A helical face on a DUF4167 protein: design review of a 66-residue minibinder

The surface this binder covers is almost entirely helical. It is a long strip of leucines, tyrosines and histidines, with a glycine and an alanine where the helices leave little side chain in the way, and with lysines and a glutamate along its edges. Grease runs down the middle and charge sits at the rim, so a binder needs both a nonpolar core and well-placed polar groups. The target is a DUF4167 domain-containing protein from Pseudolysobacter antarcticus, and the sequence used may be only one domain of it. The structures and outcomes below are all computed, not measured, so real experiments could show different effects on binding.

Target sequence: MKSSNKVDAQRASTAQHKELDELSHVQYHEKAVEHHKQAANQHAEAAKYYGEGDDAKAAYHAHLATGYGLLAKLHAYEANMHFSKKHSASHH
Starting binder sequence: MNLRELLEIVEGNRDSLVGHTASYVQQYRKDPGDFDEEEYIKGLAKMIEISDEMRELIDKIKEALQ

Predicted structure:
Amino acid sequence: MKSSNKVDAQRASTAQHKELDELSHVQYHEKAVEHHKQAANQHAEAAKYYGEGDDAKAAYHAHLATGYGLLAKLHAYEANMHFSKKHSASHH
Amino acid sequence: MNLRELLEIVEGNRDSLVGHTASYVQQYRKDPGDFDEEEYIKGLAKMIEISDEMRELIDKIKEALQ
């Protein structure tokens, strides 16, 4: 028997407090995924331009890749801070 | 690496990116014929986008640190 009720497990009447917290965690990780993808793309461009001998363009893309990587780290810290505050207030 | 060290690195990277953006604008103004205009606009947009998001996240994190 196949089940497709994964979405339904969310329960429409779940406490709004918990739903809002879960959305925040989902959003933090979705942003981290987006920034890791952006960093990977910029690294690929940097590698391409280094291979072509255009060091100036390569350095530019490497700088963007570093920036996106730092953004991903910031989102991870933001998620950790949110998790810590929730657990301090709620769980003991 | 602790969070204060990470924020310092991010602020440094953002300062460098802002300087790179300003330099990029000056290079375009000096000789626009040396640039593919579409690439120039996309490059500016990416630099600005990263810088703005860094500022937003830095502010959020500093506020949360209290």
């Amino acid at each position: 028997m196949k089940s497709s009720n994964k979405v339904d497990a969310q329960r429409a009447s779940t406490a709004q407090h918990k739903e809002l917290d879960e959305l925040s965690h989902v959003q933090y990780h979705e942003k981290a995924v987006e920034h890791h993808k952006q960093a990977a793309n910029q690294h690929a461009e940097a590698a391409k331009y280094y291979g072509e001998g255009d060091d100036a363009k390569a350095a530019y893309h490497a700088h963007l890749a570093t920036g996106y990587g730092l953004l991903a780290k910031l989102h991870a810290y933001e998620a950790n801070m949110h998790f810590s505050k929730k657990h301090s207030a709620s769980h003991h | 690496m602790n969070l204060r060290e990470l924020l310092e690195i991010v602020e440094g990277n953002r300062d460098s990116l802002v300087g790179h953006t300003a330099s990029y604008v000056q290079q375009y103004r000096k000789d626009p014929g040396d640039f593919d205009e579409e690439e120039y606009i996309k490059g500016l947009a990416k630099m600005i986008e990263i810088s703005d998001e860094m500022r937003e996240l830095i502010d959020k994190i500093k506020e949360a640190l209290q």

The binder is two helices joined by a loop. In the starting model, helix 1 lays L3, L6, I9, V10, N13, L17 and H20 along the target, from Y77 at one end to H63 and Y60 at the other. Helix 2 runs alongside, with M47, I50, M54, L57 and I61 covering target residues from Y60 to M81. Around them, E39 pairs with target K57, K60 pairs with target E78, and E53 hydrogen-bonds to target H35 and H75. This is the first working design; a mutant replaces it only when it ranks higher.

The first mutant is E53D, on helix 2. E53 hydrogen-bonds to target H35 and H75 and rests against L71. The change is predicted to be tolerated, with no real difference in rank, and E53 stays in the working design. The model does not place D53 with confidence, so its contacts cannot be read. Aspartate keeps the negative charge on a shorter side chain, which may be why little is lost.

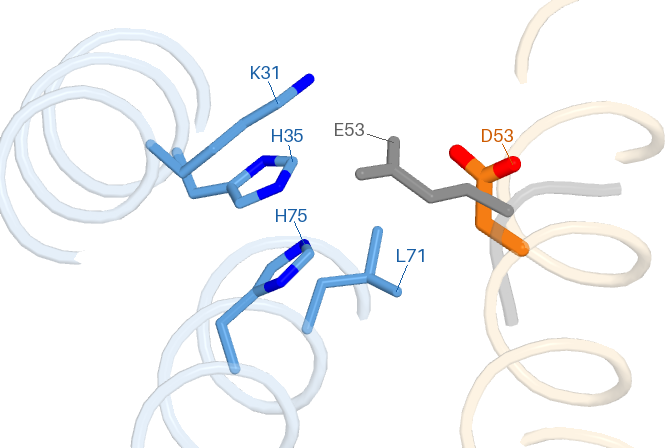
Close-up of E53D, with the old side chain in gray, the new one in orange and target residues K31, H35, L71 and H75 in blue. Only one of the repeated predictions is pictured each time, with dashes for its possible hydrogen bonds; the text goes by what most predictions agree on, which may be fewer bonds.

N2Y alters the loop before helix 1, where N2 makes only slight contact with target Y77. The mutant scores level with the working design, which is kept. Y2 finds no lasting partner on the target. The binder's pose shifts, and H20 now lies against target H63 while Y24 meets Y60. A large aromatic ring probably adds little here because it has nothing steady to rest on.

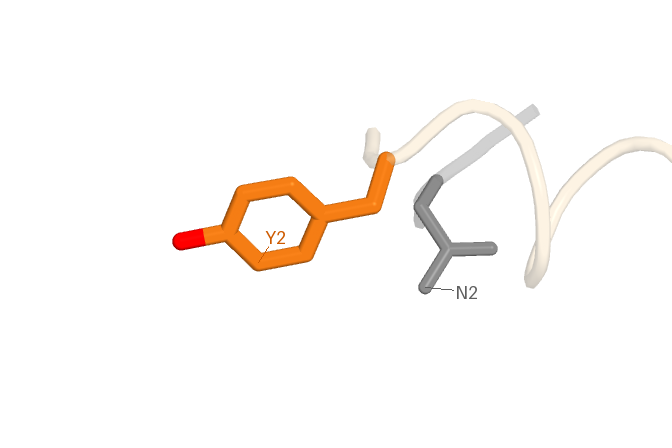
Close-up of N2Y, where no target residue is close enough to be drawn.

N13L falls in the middle of helix 1, where N13 sits against target L70. The change is predicted to diminish binding, and N13 remains. L13 has no reliably modelled position, so the contacts don't explain the loss. A leucine beside a leucine looks sensible on polarity alone; its greater bulk is one possible problem.

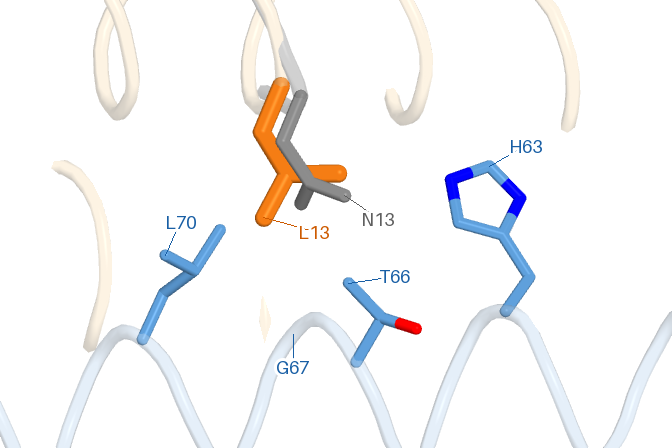
Close-up of N13L, laid onto the earlier design's pose, with target residues H63, T66, G67 and L70.

The N2L/I50S mutant joins a change in the opening loop to one in helix 2. N2 only grazes target Y77, whereas I50 lies over L64, G67 and Y68. Together the changes score below the working design, and neither is kept. Neither new side chain is placed confidently. Serine is small and polar, so losing isoleucine's greasy surface is a plausible cause, but the pair was not separated.

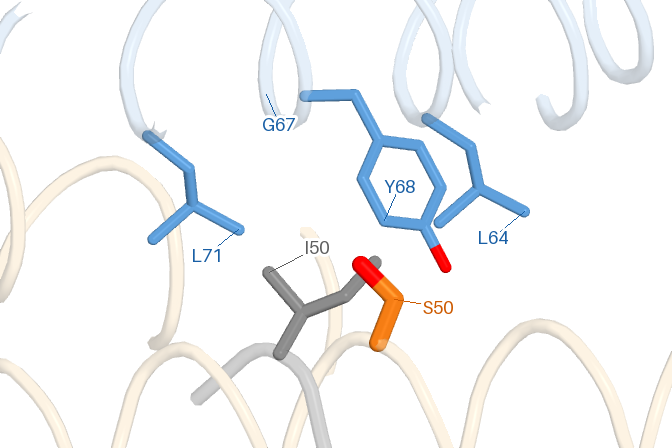
Close-up of I50S, with target residues L64, G67, Y68 and L71.

L17F/I61L changes both helices. L17, on helix 1, touches target H63; I61, near the end of helix 2, touches M81. The double mutant is expected to enhance affinity and becomes the working design. F17 now covers both H63 and G67, and its backbone hydrogen-bonds to H63. L61 reaches Y77, E78 and M81. The pose shifts too, bringing L3 to M81, V10 to Y77 and H20 to H63. The broader nonpolar contact probably helps, although the credit can't be divided between the two changes.

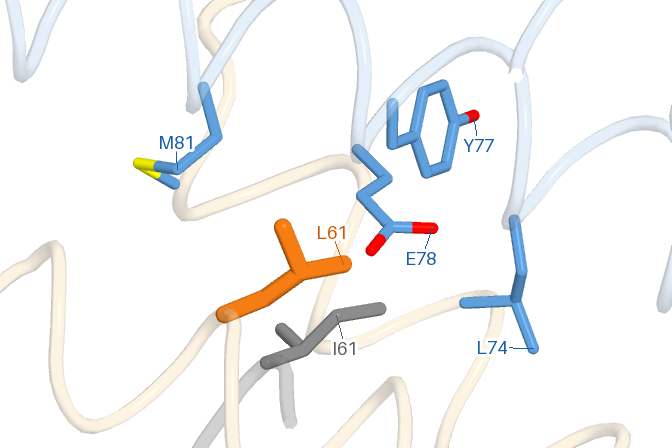
Close-up of I61L, with target residues L74, Y77, E78 and M81.

F17S/E53M works on that new design. F17 covers target H63 and G67 and has its backbone hydrogen bond to H63; E53 rests on L71 and hydrogen-bonds to H75. The pair is predicted to be severely damaging, far below the working design, which stands. Neither S17 nor M53 is modelled with confidence. One change removes an aromatic ring and the other a negative charge, so either or both could be responsible.

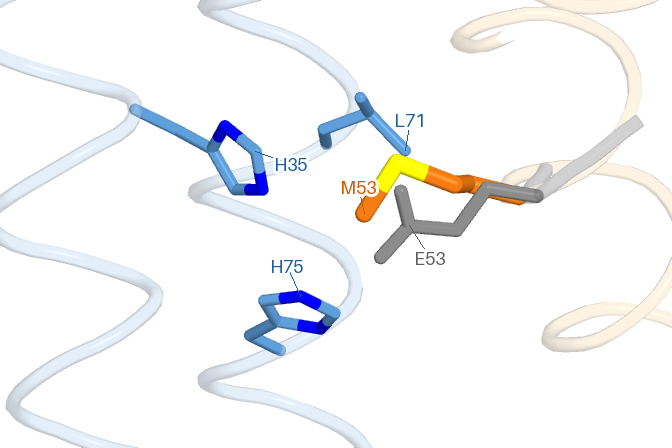
Close-up of E53M, laid onto the earlier design's pose, with target residues H35, L71 and H75.

M54Y replaces a helix 2 methionine that touches target G67, L70, L71 and L74. The mutant's score is essentially unchanged, and M54 is retained. Y54 keeps only the contact with L74. Elsewhere M1 gains Y77, while V10 loses Y77 and L57 loses H75. Tyrosine is still largely nonpolar, which may soften the cost of the narrower contact.

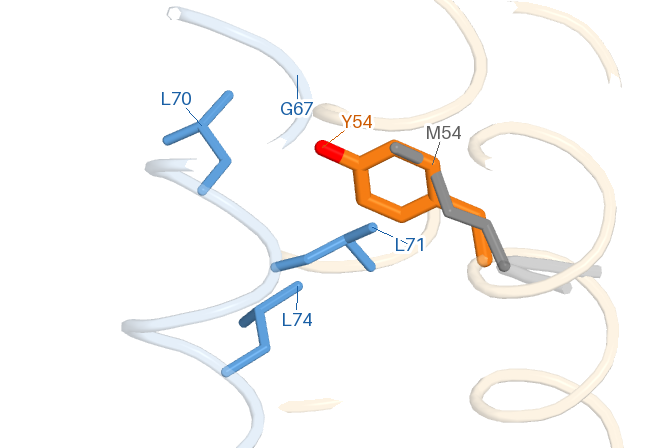
Close-up of M54Y, with the old binder laid onto the new pose and target residues G67, L70, L71 and L74.

L3M swaps one nonpolar side chain for another at the start of helix 1, where L3 lies against target Y77 and M81. The mutant is superior by the score, and by a large margin, so M3 enters the working design. Yet M3 touches the same two residues, and E53 even loses its hydrogen bond to H75. The listed contacts do not account for so large a gain.

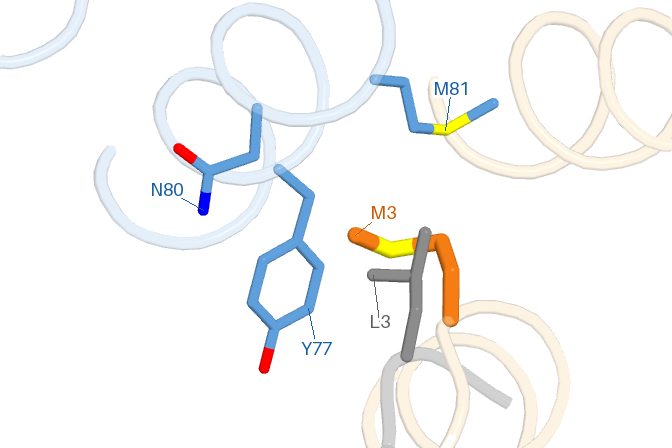
Close-up of L3M, with target residues Y77, N80 and M81.

R14M is also on helix 1, where R14 comes only marginally close to target L70. The change is expected to reduce affinity, and R14 is kept. M14 makes the same marginal approach to L70, so the contacts leave the drop unexplained. What is certain is that the mutant gives up a positive charge for a nonpolar side chain.

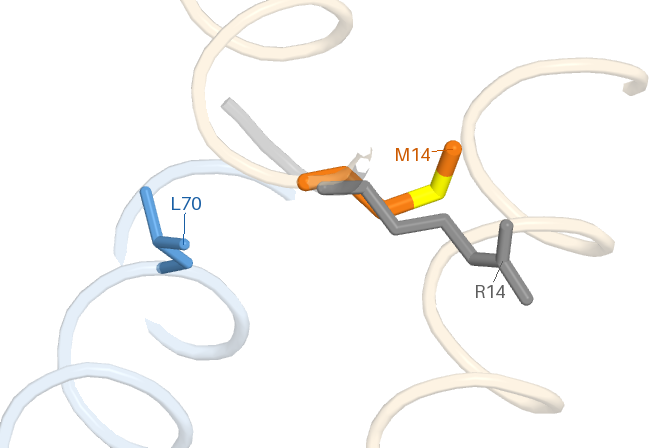
Close-up of R14M, with target residue L70.

L44I/A64V pairs two helix 2 positions. The backbone of L44 hydrogen-bonds to target Y60, and A64 sits at the margin near M81 and K85. The mutant is neither better nor worse by the score, and both original residues stay. I44 loses its steady contact, while V64 settles against M81. M3 also gains N80, and K46 gains L64. These small gains and the loss may offset each other.

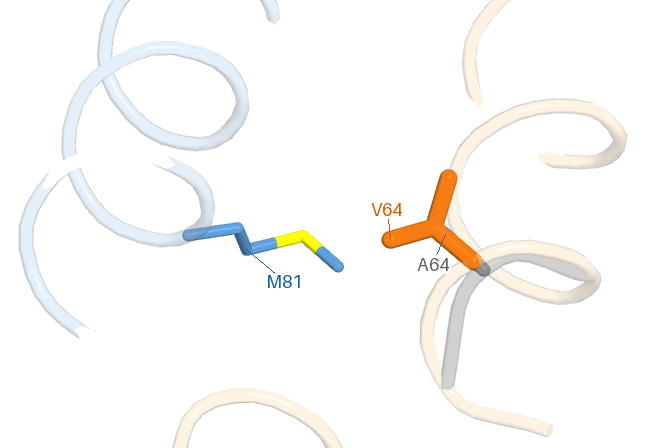
Close-up of A64V, with target residue M81.

N13V returns to the middle of helix 1, where N13 still meets target L70. This mutant is inferior by the score, and the asparagine remains. V13 holds the L70 contact, and K46 and E53 gain contacts with L64 and H35. Against that, M3 loses Y77, V10 loses K73, and F17 loses its backbone hydrogen bond to H63. As with leucine, added nonpolar bulk may suit this position poorly.

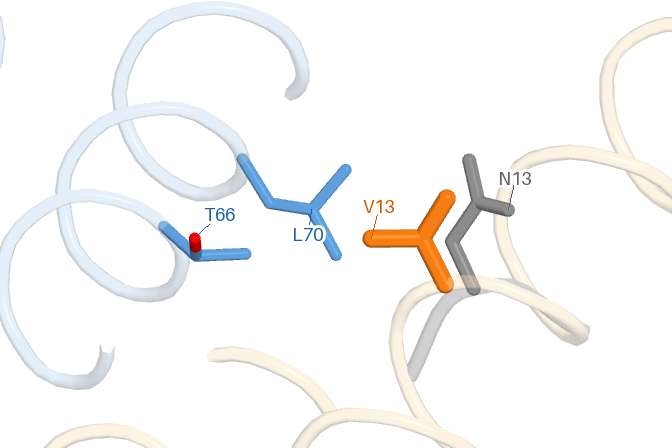
Close-up of N13V, with target residues T66 and L70.

I50L/I58Y changes two helix 2 isoleucines. I50 covers target G67, Y68 and L71, and I58 touches L74. The pair scores far below the working design, and both isoleucines stay. L50 keeps all its partners and adds L64, but Y58 has no steady contact. V10 loses K73 and Y77, and F17 loses G67. The larger, partly polar tyrosine may fit badly beside L74, though the two changes were not tested apart.

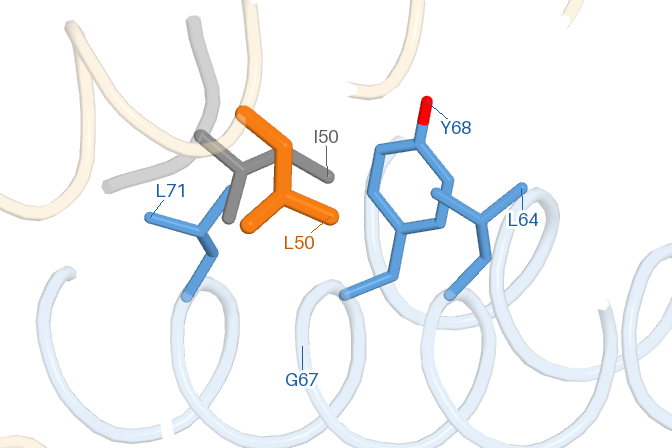
Close-up of I50L, with target residues L64, G67, Y68 and L71.

Y24Q lies towards the end of helix 1. The side chain of Y24 hydrogen-bonds to the backbone of target A59 and rests on A59 and H63. The change is predicted to boost binding, and Q24 joins the working design. Q24 keeps the hydrogen bond to A59's backbone and the contact with H63. In the loop, D34 now forms a salt bridge with K57, though it also sits near the like-charged D54, and F35 reaches A56. Y40 and L44 lose backbone hydrogen bonds to Y60. A smaller polar side chain that keeps its hydrogen bond, along with the new charge pairing, may explain the gain.

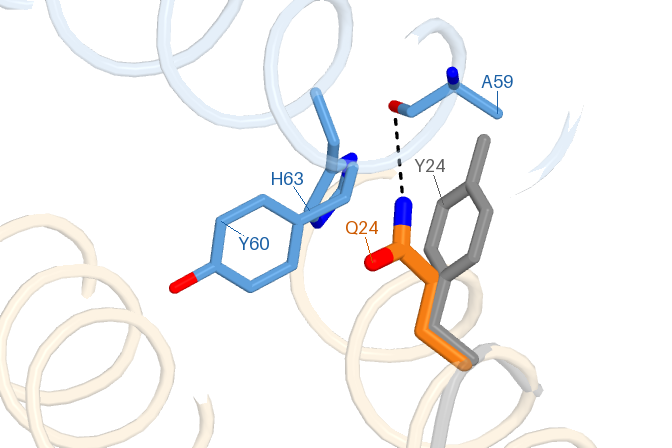
Close-up of Y24Q, with target residues A59, Y60 and H63.

E8K/Y40F combines a helix 1 residue that has no steady target contact with a helix 2 tyrosine that lies against target Y60. The double mutant scores below the working design, so E8 and Y40 are kept. K8 still touches nothing steadily. F40 stays on Y60 and gains a backbone hydrogen bond to it, but Q24 loses its bond to A59 and D34 its salt bridge with K57. Those polar losses may matter, but which change causes them is unclear.

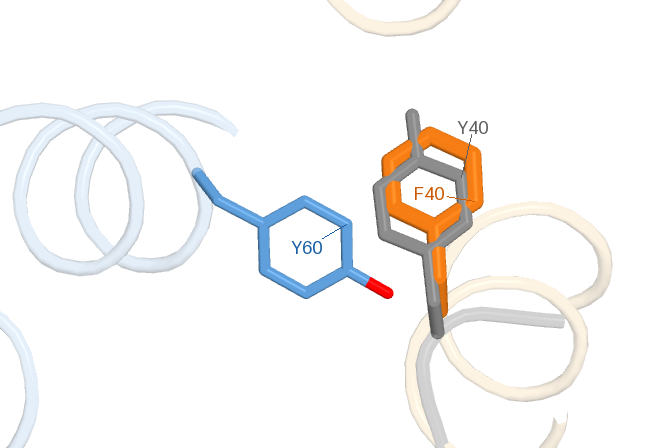
Close-up of Y40F, with target residue Y60.

I9E/G43I touches both helices. I9 has no steady target contact in the working design, while the backbone of G43 hydrogen-bonds to target Y60. The pair is predicted to be strongly damaging, and neither change is carried forward. E9 comes only loosely near K73 and Y77, and I43 lies on L64 without the bond to Y60. The pose shifts, costing D34 its salt bridge with K57, F35 its contact with A56, and E39 its backbone hydrogen bond to Y60. Isoleucine's bulk in place of glycine is a likely contributor, but I9E came with it.

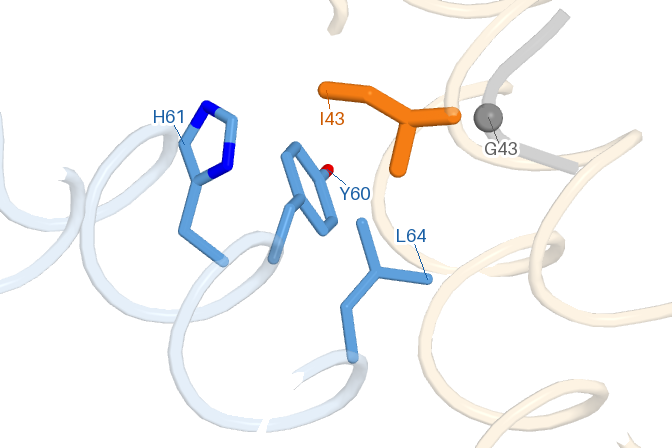
Close-up of G43I, with target residues Y60, H61 and L64.

N13A trims the asparagine that rests on target L70. The change is predicted to be tolerated, with no clear gain, and the working design keeps N13. A13 still meets L70, while A64 loses a backbone hydrogen bond to K85. Alanine is small, which fits the idea that size matters more than polarity here.

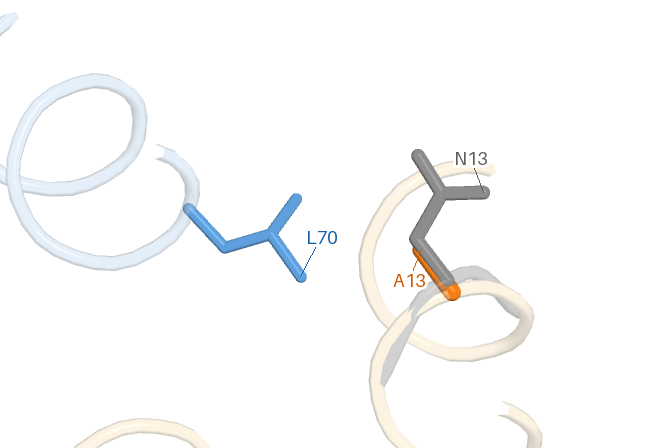
Close-up of N13A, with target residue L70.

The best design overall is therefore the one carrying L3M, L17F, Y24Q and I61L, and it ranks far above the starting binder.

Final binder sequence: MNMRELLEIVEGNRDSFVGHTASQVQQYRKDPGDFDEEEYIKGLAKMIEISDEMRELIDKLKEALQ

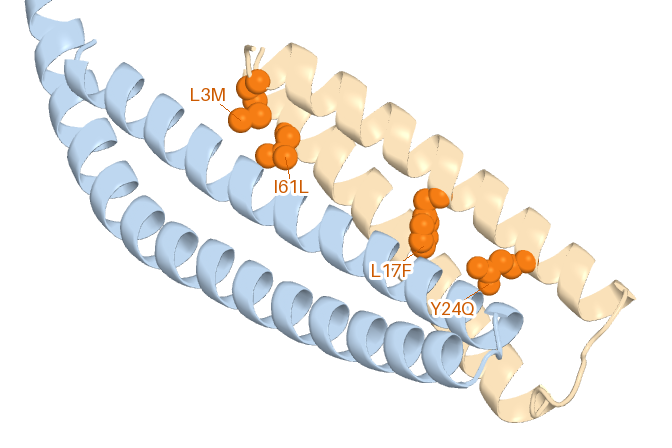
The whole final complex, with the target in pale blue, the binder in pale orange and the side chains that differ from the start as orange spheres.

What this target wants, as far as the predictions show, is a continuous nonpolar stripe with polar contacts at its edges. At the Y77 and M81 end, they favor methionine at position 3, the clearest single gain, alongside leucine at 61. Around H63 and G67 they favor phenylalanine at 17, though F17 and L61 arrived together and their shares are unknown. On helix 2, I50, M54 and L57 cover the leucine-rich middle; M54 accepts tyrosine, while serine at 50 appears only in a losing pair.

The polar positions deserve equal care. Glutamine at 24 is favored over tyrosine for reaching A59 and H63. An acidic residue at 53 looks sensible near H35 and H75, since aspartate is tolerated and methionine appears only in a badly losing pair. D34 beside K57 and K60 beside E78 place opposite charges together and are worth keeping.

As for what to avoid, position 13 favors small side chains: asparagine and alanine rank alike, while valine and leucine each rank lower. Keep arginine at 14, even though its contacts do not show why. Be wary of bulk at glycine 43 and of tyrosine at 58, remembering that both were tried only alongside another change. Position 2 offers little to build on, since even a tyrosine there finds no steady hold.